# Shaping a nanobody against a Roseburia PadR protein

A tyrosine on one of the target's helices forms the centre of this site, with leucines, lysines and acidic side chains nearby. The target is a transcription regulator PadR N-terminal domain-containing protein from unclassified Roseburia, and the binder is a 123-residue nanobody. Every structure and outcome here is computed; none is measured.

Target sequence: MSNQDTFKKGSVELLVLALLQESNLYGYQISQLVKERSGNILTIPEGSMYPTLYRLEDKGYISGEKRKIGKRLTRVYYHLEPAGKDYLKELLDSFYTVNKAIERVLNYDAAEQCKNAEGDSNE

Starting nanobody: QVQLQESGGGLVQAGGSLRLSCTTSGLTSSIKAFSWFRQAPGEEREFVGAITTIAGYTDYADSVKGRFTISRDNAKNTFYLQMNSLKTEDTAVYYCAASRGIYIGLESYYDYWGQGTQVTVSS

Modelled complex:
Amino acid sequence: MSNQDTFKKGSVELLVLALLQESNLYGYQISQLVKERSGNILTIPEGSMYPTLYRLEDKGYISGEKRKIGKRLTRVYYHLEPAGKDYLKELLDSFYTVNKAIERVLNYDAAEQCKNAEGDSNE
Amino acid sequence: QVQLQESGGGLVQAGGSLRLSCTTSGLTSSIKAFSWFRQAPGEEREFVGAITTIAGYTDYADSVKGRFTISRDNAKNTFYLQMNSLKTEDTAVYYCAASRGIYIGLESYYDYWGQGTQVTVSS
Repeated sequence: MSNQDTFKKGSVELLVLALLQESNLYGYQISQLVKERSGNILTIPEGSMYPTLYRLEDKGYISGEKRKIGKRLTRVYYHLEPAGKDYLKELLDSFYTVNKAIERVLNYDAAEQCKNAEGDSNE
Repeated sequence: QVQLQESGGGLVQAGGSLRLSCTTSGLTSSIKAFSWFRQAPGEEREFVGAITTIAGYTDYADSVKGRFTISRDNAKNTFYLQMNSLKTEDTAVYYCAASRGIYIGLESYYDYWGQGTQVTVSS
């Protein structure tokens, strides 16, 4: 089971929008940055990358601009729209909320709770 | 290394306003979150709020929500805590902090700390 199988749609959107906050990027650059920055652990499959970009653009969160790269090569550079920055904040809020909850579960100190339940010693 | 220095502390009447500044220097490109903490005498240091470098997402302790606002001025390498509708229970030494990680609510997430600035709210 690859790590990509657990990579949720909302996580892809979060990473894409966060990278576009840093600079304007074309699709291949976004894919490579995710791979490189994750230490090759995360890969956004091509089957997920372009539909994700199209969906974000359709919702007005990003905009694409065709540019010629000095030769006959044409690339679509995406940039983050104001609505996309607002959506990125929503995605970050969800990320922090869920991770705080997970940390509370994982950091639960049963020994400390048993000590408290048996009656606290006075300071 | 990142260095932090608070300024703007002082005496203010209840209901008043005060703005704290935290000037940052050093290798700040690695910082993912900036935060304010505070410590009243005899109490543990508590989270006040944070701002992330990604999207400027902010989060606050429940006790200050709606009264305090964190902002950044990247050009001045400074972040701020705007404190409005101050209460006597806001009296504390305020610390600014910075983290190389994206987690924001706990003291242990923060790698770099300022020396603190006293805020005293009189009735």

Numbering runs sequentially along each chain, without an antibody scheme. At the start, nanobody residues T52 and Y57 in CDR2 and I102 and I104 in CDR3 gather around that tyrosine, target Y96. Each design substitutes nanobody residues in the parent sequence, meaning the best design so far, and is compared with it.

## Y103R

Problem: Would Y103R count as an affinity-maturing change?

Solution: Yes, it is predicted to mature affinity. The tyrosine rests against target F95 and N99, whereas arginine forms a salt bridge with target E103. Pairing opposite charges appears to be worth more here than the aromatic packing. Y103R joins the parent sequence.

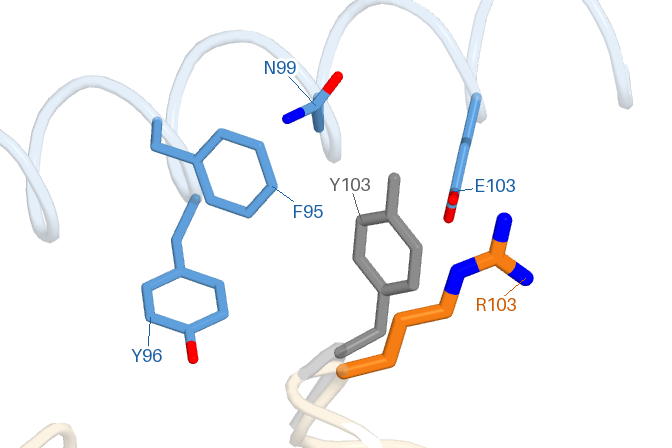
Y103R beside target F95, Y96, N99 and E103, with the old side chain gray, the new one orange and target residues blue. In every panel, a dashed line is a polar contact in that particular model; a bond that most other predictions lack is treated as absent in the text.

## Y109N

Problem: Is the Y109N variant's binding stronger or weaker?

Solution: Weaker, by prediction. In CDR3, Y109 only grazes target E103, and the shorter asparagine keeps no lasting contact. The ring may contribute through that touch or by supporting its loop. Y109 stays.

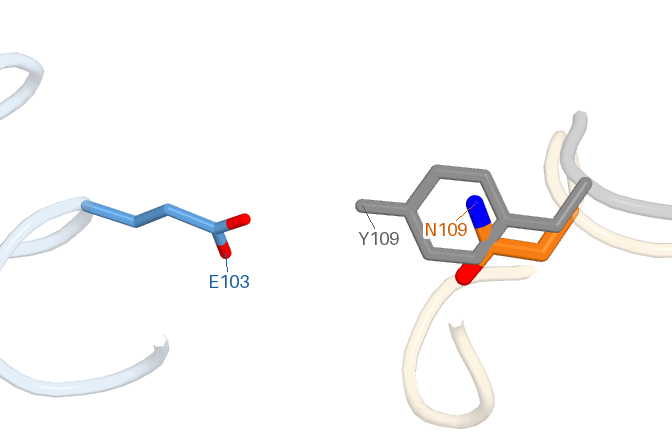
Y109N beside target E103.

## I54Y and Y109G

Problem: Do I54Y and Y109G reduce affinity?

Solution: Yes, predicted affinity drops sharply, and the nanobody can no longer be placed reliably. In the parent sequence, I54 of CDR2 lies against target L88 and L92. Tyrosine may crowd those leucines, while glycine at 109 may loosen CDR3. Neither is kept.

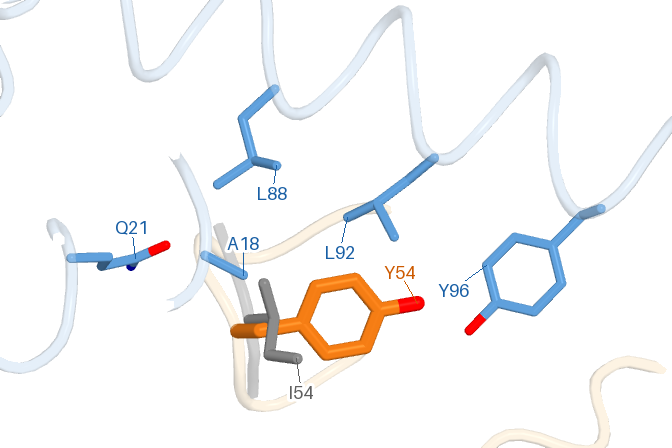
I54Y, overlaid on the parent's pose, with target A18, Q21, L88, L92 and Y96.

## D59S and I104V

Problem: Does binding rise after D59S and I104V?

Solution: No, computed binding falls steeply, leaving no dependable arrangement. Neutral serine cannot replace the salt bridge from D59 in CDR2 to target K100, and valine offers target Y96 less surface than isoleucine does. Either loss could matter, and both substitutions are dropped.

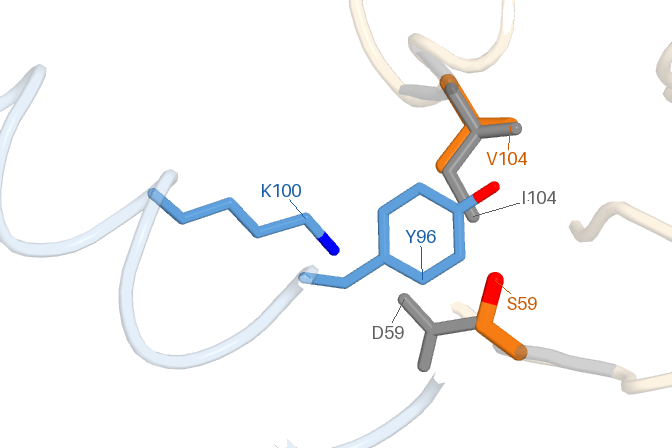
D59S and I104V, overlaid on the parent's pose, with target Y96 and K100.

## A55H and G56E

Problem: Is A55H with G56E positive, negative or null for affinity?

Solution: Strongly negative, the prediction says, with no convincing complex. In CDR2, A55 hydrogen-bonds through its backbone to target Q21 and nestles against L88, while G56 brushes target K89. Histidine may be too bulky for alanine's place, although this pair alone cannot assign the blame. The parent sequence stands.

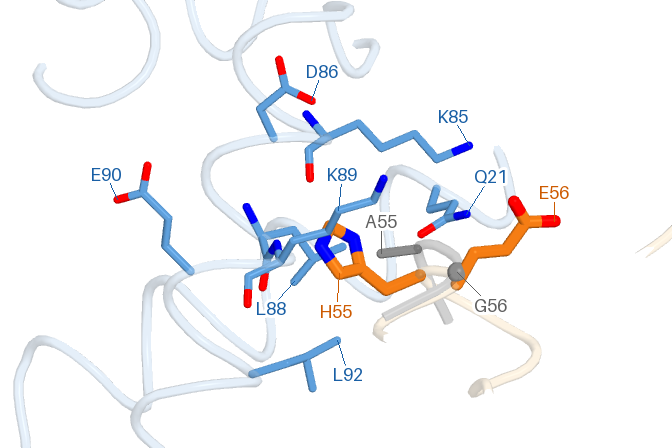
A55H and G56E, overlaid on the parent's pose, with target Q21, K85, L88 and K89.

## Y57T and I104L

Problem: If we introduce Y57T and I104L, should the binder improve?

Solution: No, expect a large decline and an uncertain binding position. Y57 spreads across target L92, D93 and Y96 and hydrogen-bonds to D93. Threonine is probably too short to do the same, and leucine at 104 may fit target Y96 differently. Both are set aside.

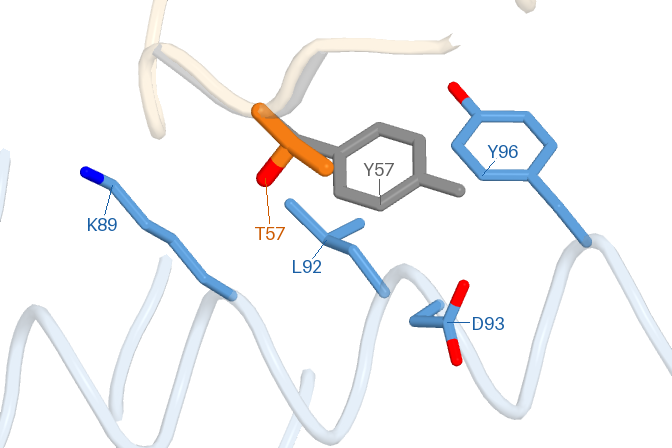
Y57T, overlaid on the parent's pose, with target K89, L92, D93 and Y96.

## T53L and A55S

Problem: Would T53L with A55S mature affinity?

Solution: No, the pair severely erodes predicted affinity, and no trustworthy placement emerges. T53 skims target Q21, the partner of the A55 backbone. A larger leucine might disturb that hydrogen bond, and polar serine may suit target L88 less than alanine does. Neither carries forward.

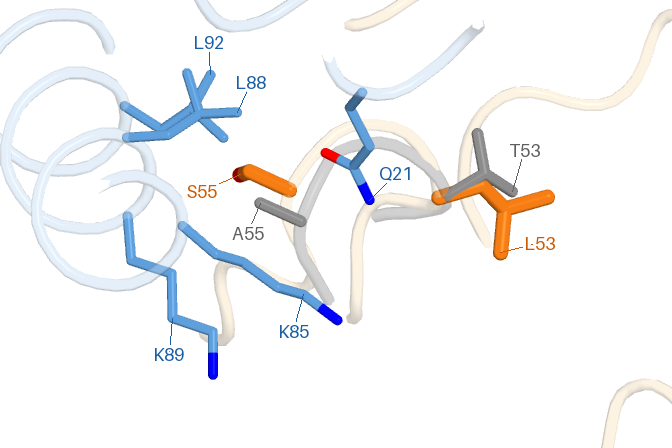
T53L and A55S, overlaid on the parent's pose, with target Q21, K85, L88, K89 and L92.

## Y57R and I102T

Problem: Which word fits binding after Y57R and I102T, stronger or weaker?

Solution: Much weaker in the model, with the complex unresolved. Arginine could in principle pair with target D93, but it gives up the ring that covers L92 and Y96. Threonine also puts a polar group where I102 leans on target F95. Lost hydrophobic packing is a plausible cause, and the pair is discarded.

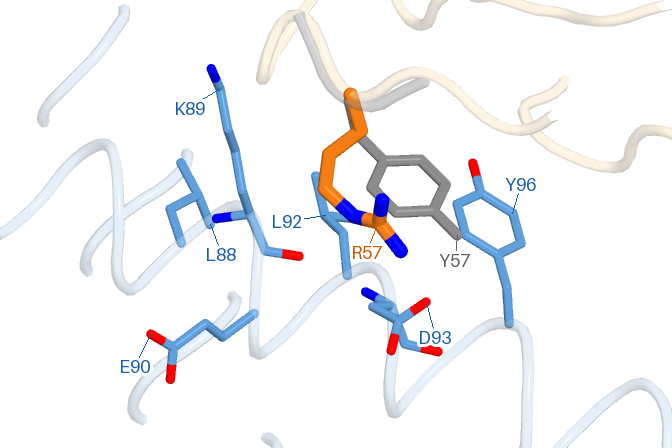
Y57R, overlaid on the parent's pose, with target K89, L92, D93 and Y96.

## R103L and Y109N

Problem: Do R103L and Y109N lower affinity for the target?

Solution: Yes, modelled affinity decreases greatly, and the nanobody's position becomes doubtful. Leucine cannot form the salt bridge to target E103. Y109N alone does less harm, which suggests that losing the arginine adds to the damage. The parent sequence keeps R103 and Y109.

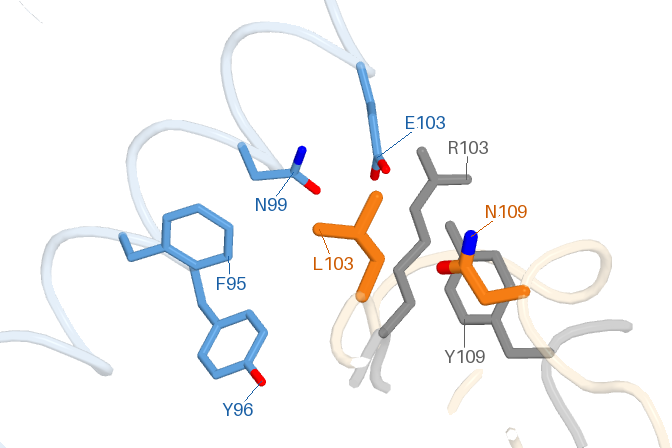
R103L and Y109N beside target F95, Y96, N99 and E103.

## Y57S and D59E

Problem: Does binding rise with Y57S and D59E?

Solution: No, it is predicted to fall a long way, without a clear binding mode. Serine lacks the ring that covers target L92, D93 and Y96. Glutamate preserves the charge facing target K100 but changes its reach. The missing ring is the likelier cause, though it is not tested alone. Both are rejected.

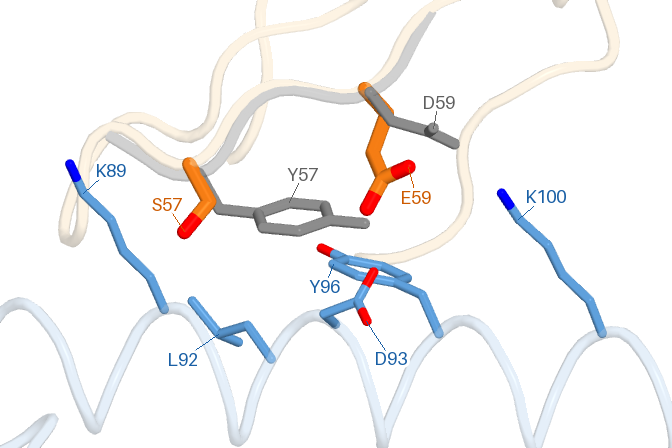
Y57S and D59E, overlaid on the parent's pose, with target L92, D93, Y96 and K100.

## G56R

Problem: How does G56R rate for affinity: positive, negative or null?

Solution: Negative, as computed. Like glycine, arginine makes only glancing contact with target K89, so the contacts do not explain the decline. Repulsion from target K85 and K89 is one possibility. The parent sequence is unchanged.

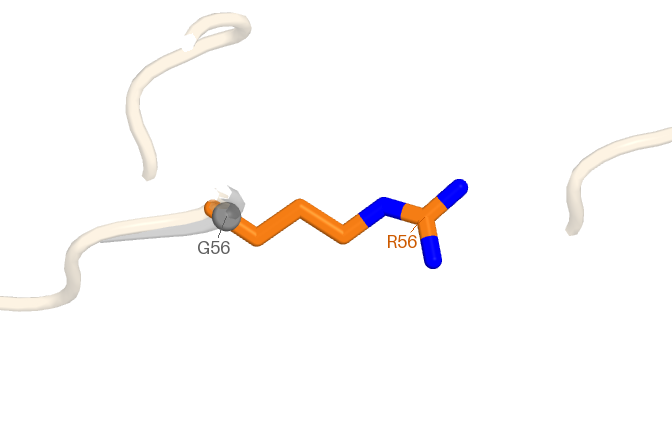
G56R, with no target residue close enough to be drawn.

## G56E

Problem: Should we expect G56E to improve the binder?

Solution: Yes, improvement is expected. Where glycine merely brushes target K89, glutamate makes a salt bridge with target K85. A positively charged patch would explain why glutamate helps and arginine hurts. The result also points to histidine as the trouble in the A55H and G56E pair. G56E enters the parent sequence.

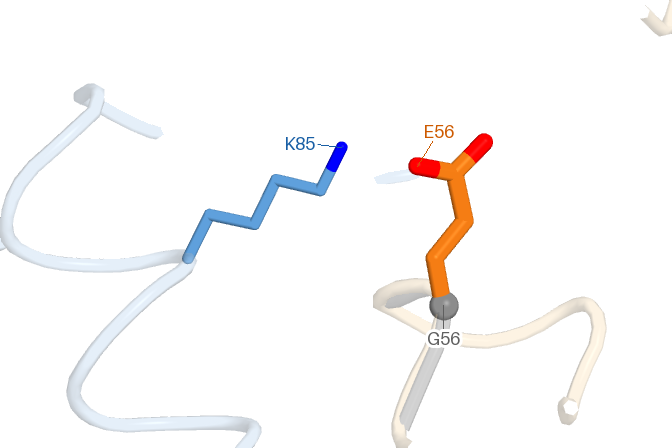
G56E beside target K85.

## T52I and I104Y

Problem: Would T52I with I104Y be considered affinity-maturing?

Solution: Yes, predicted affinity improves. Y104 keeps the packing against target Y96 and adds a hydrogen bond to K100, which an isoleucine side chain cannot make. I52 touches target Y96 more lightly than threonine does, and nanobody A55 gains packing against target K85. The new hydrogen bond may drive the gain, but neither substitution is isolated. Both are kept.

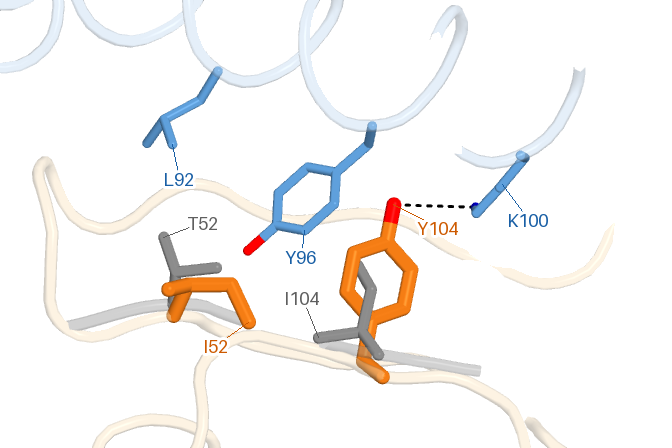
T52I and I104Y beside target L92, Y96 and K100.

## T53S and A55N

Problem: Is binding stronger or weaker with T53S and A55N?

Solution: Far weaker by prediction, with no reliable fit. A55 sits against target K85 and L88 while its backbone bonds to Q21, so asparagine may lack room. Serine also removes a methyl group from position 53, near target Q21. Neither is adopted.

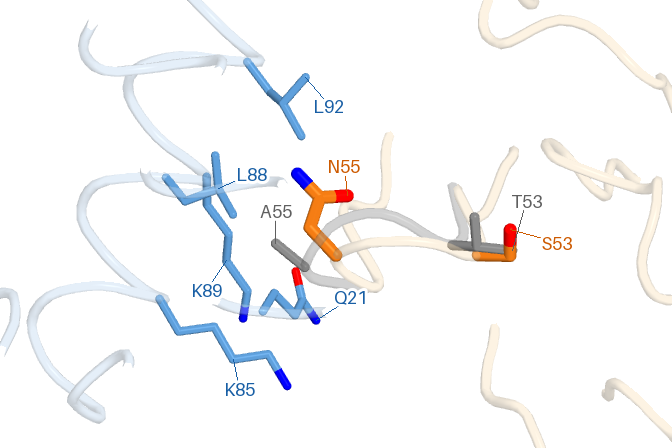
T53S and A55N, overlaid on the parent's pose, with target Q21, K85, L88, K89 and L92.

## I52V and G105D

Problem: Do I52V and G105D reduce the binder's affinity?

Solution: No, predicted affinity increases. G105 in CDR3 has no stable target contact, whereas aspartate forms a salt bridge with target K100. V52 keeps a light touch on target Y96 and also grazes L92. Elsewhere, nanobody R103 regains its salt bridge to target E103, while A55 loses its packing on target K85 and I102 its packing on target F95. The charge pairs plausibly outweigh those losses, though the substitutions cannot be credited separately. Both carry forward.

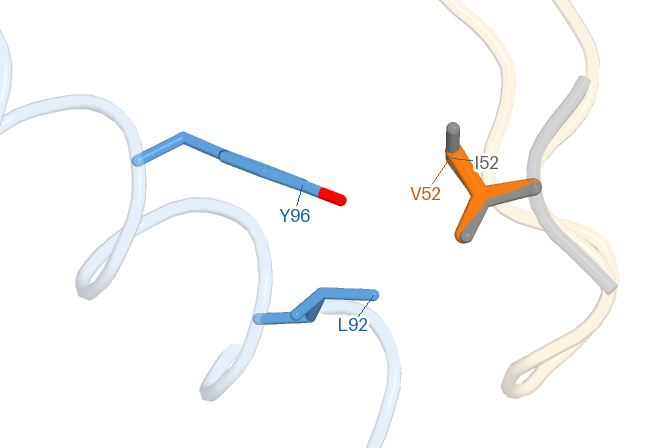
I52V beside target L92 and Y96.

## What this target wants

The best design carries T52V, G56E, Y103R, I104Y and G105D. It is predicted to bind far better than the starting nanobody, and its interface is modelled with confidence.

Final nanobody: QVQLQESGGGLVQAGGSLRLSCTTSGLTSSIKAFSWFRQAPGEEREFVGAIVTIAEYTDYADSVKGRFTISRDNAKNTFYLQMNSLKTEDTAVYYCAASRGIRYDLESYYDYWGQGTQVTVSS

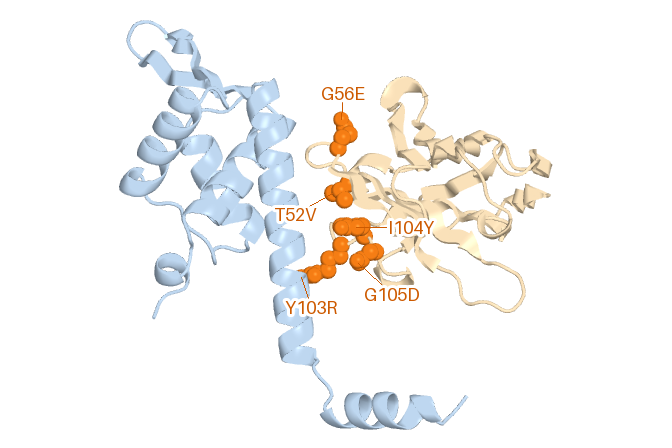
The final complex, with the target pale blue, the nanobody pale orange and side chains that differ from the start as orange spheres.

The predictions favor an aromatic and hydrophobic centre. Nanobody Y57 and Y104 both lie against target Y96 and hydrogen-bond to target D93 and K100, respectively. Nanobody I54 covers target L88 and L92, with small A55 beside it. Backbone hydrogen bonds link T53 and A55 to target Q21, and I102 to target Y96.

Around that centre, they favor complementary charges: an acid at nanobody position 56 for target K85, another at 105 for target K100, and arginine at 103 for target E103.

They disfavor arginine at 56 and asparagine in place of Y109. Designs that enlarge I54 or A55, or replace T53, Y57, D59 or I102, all fare much worse. Each of those carries a second substitution, however, so the warning for any one position remains an inference.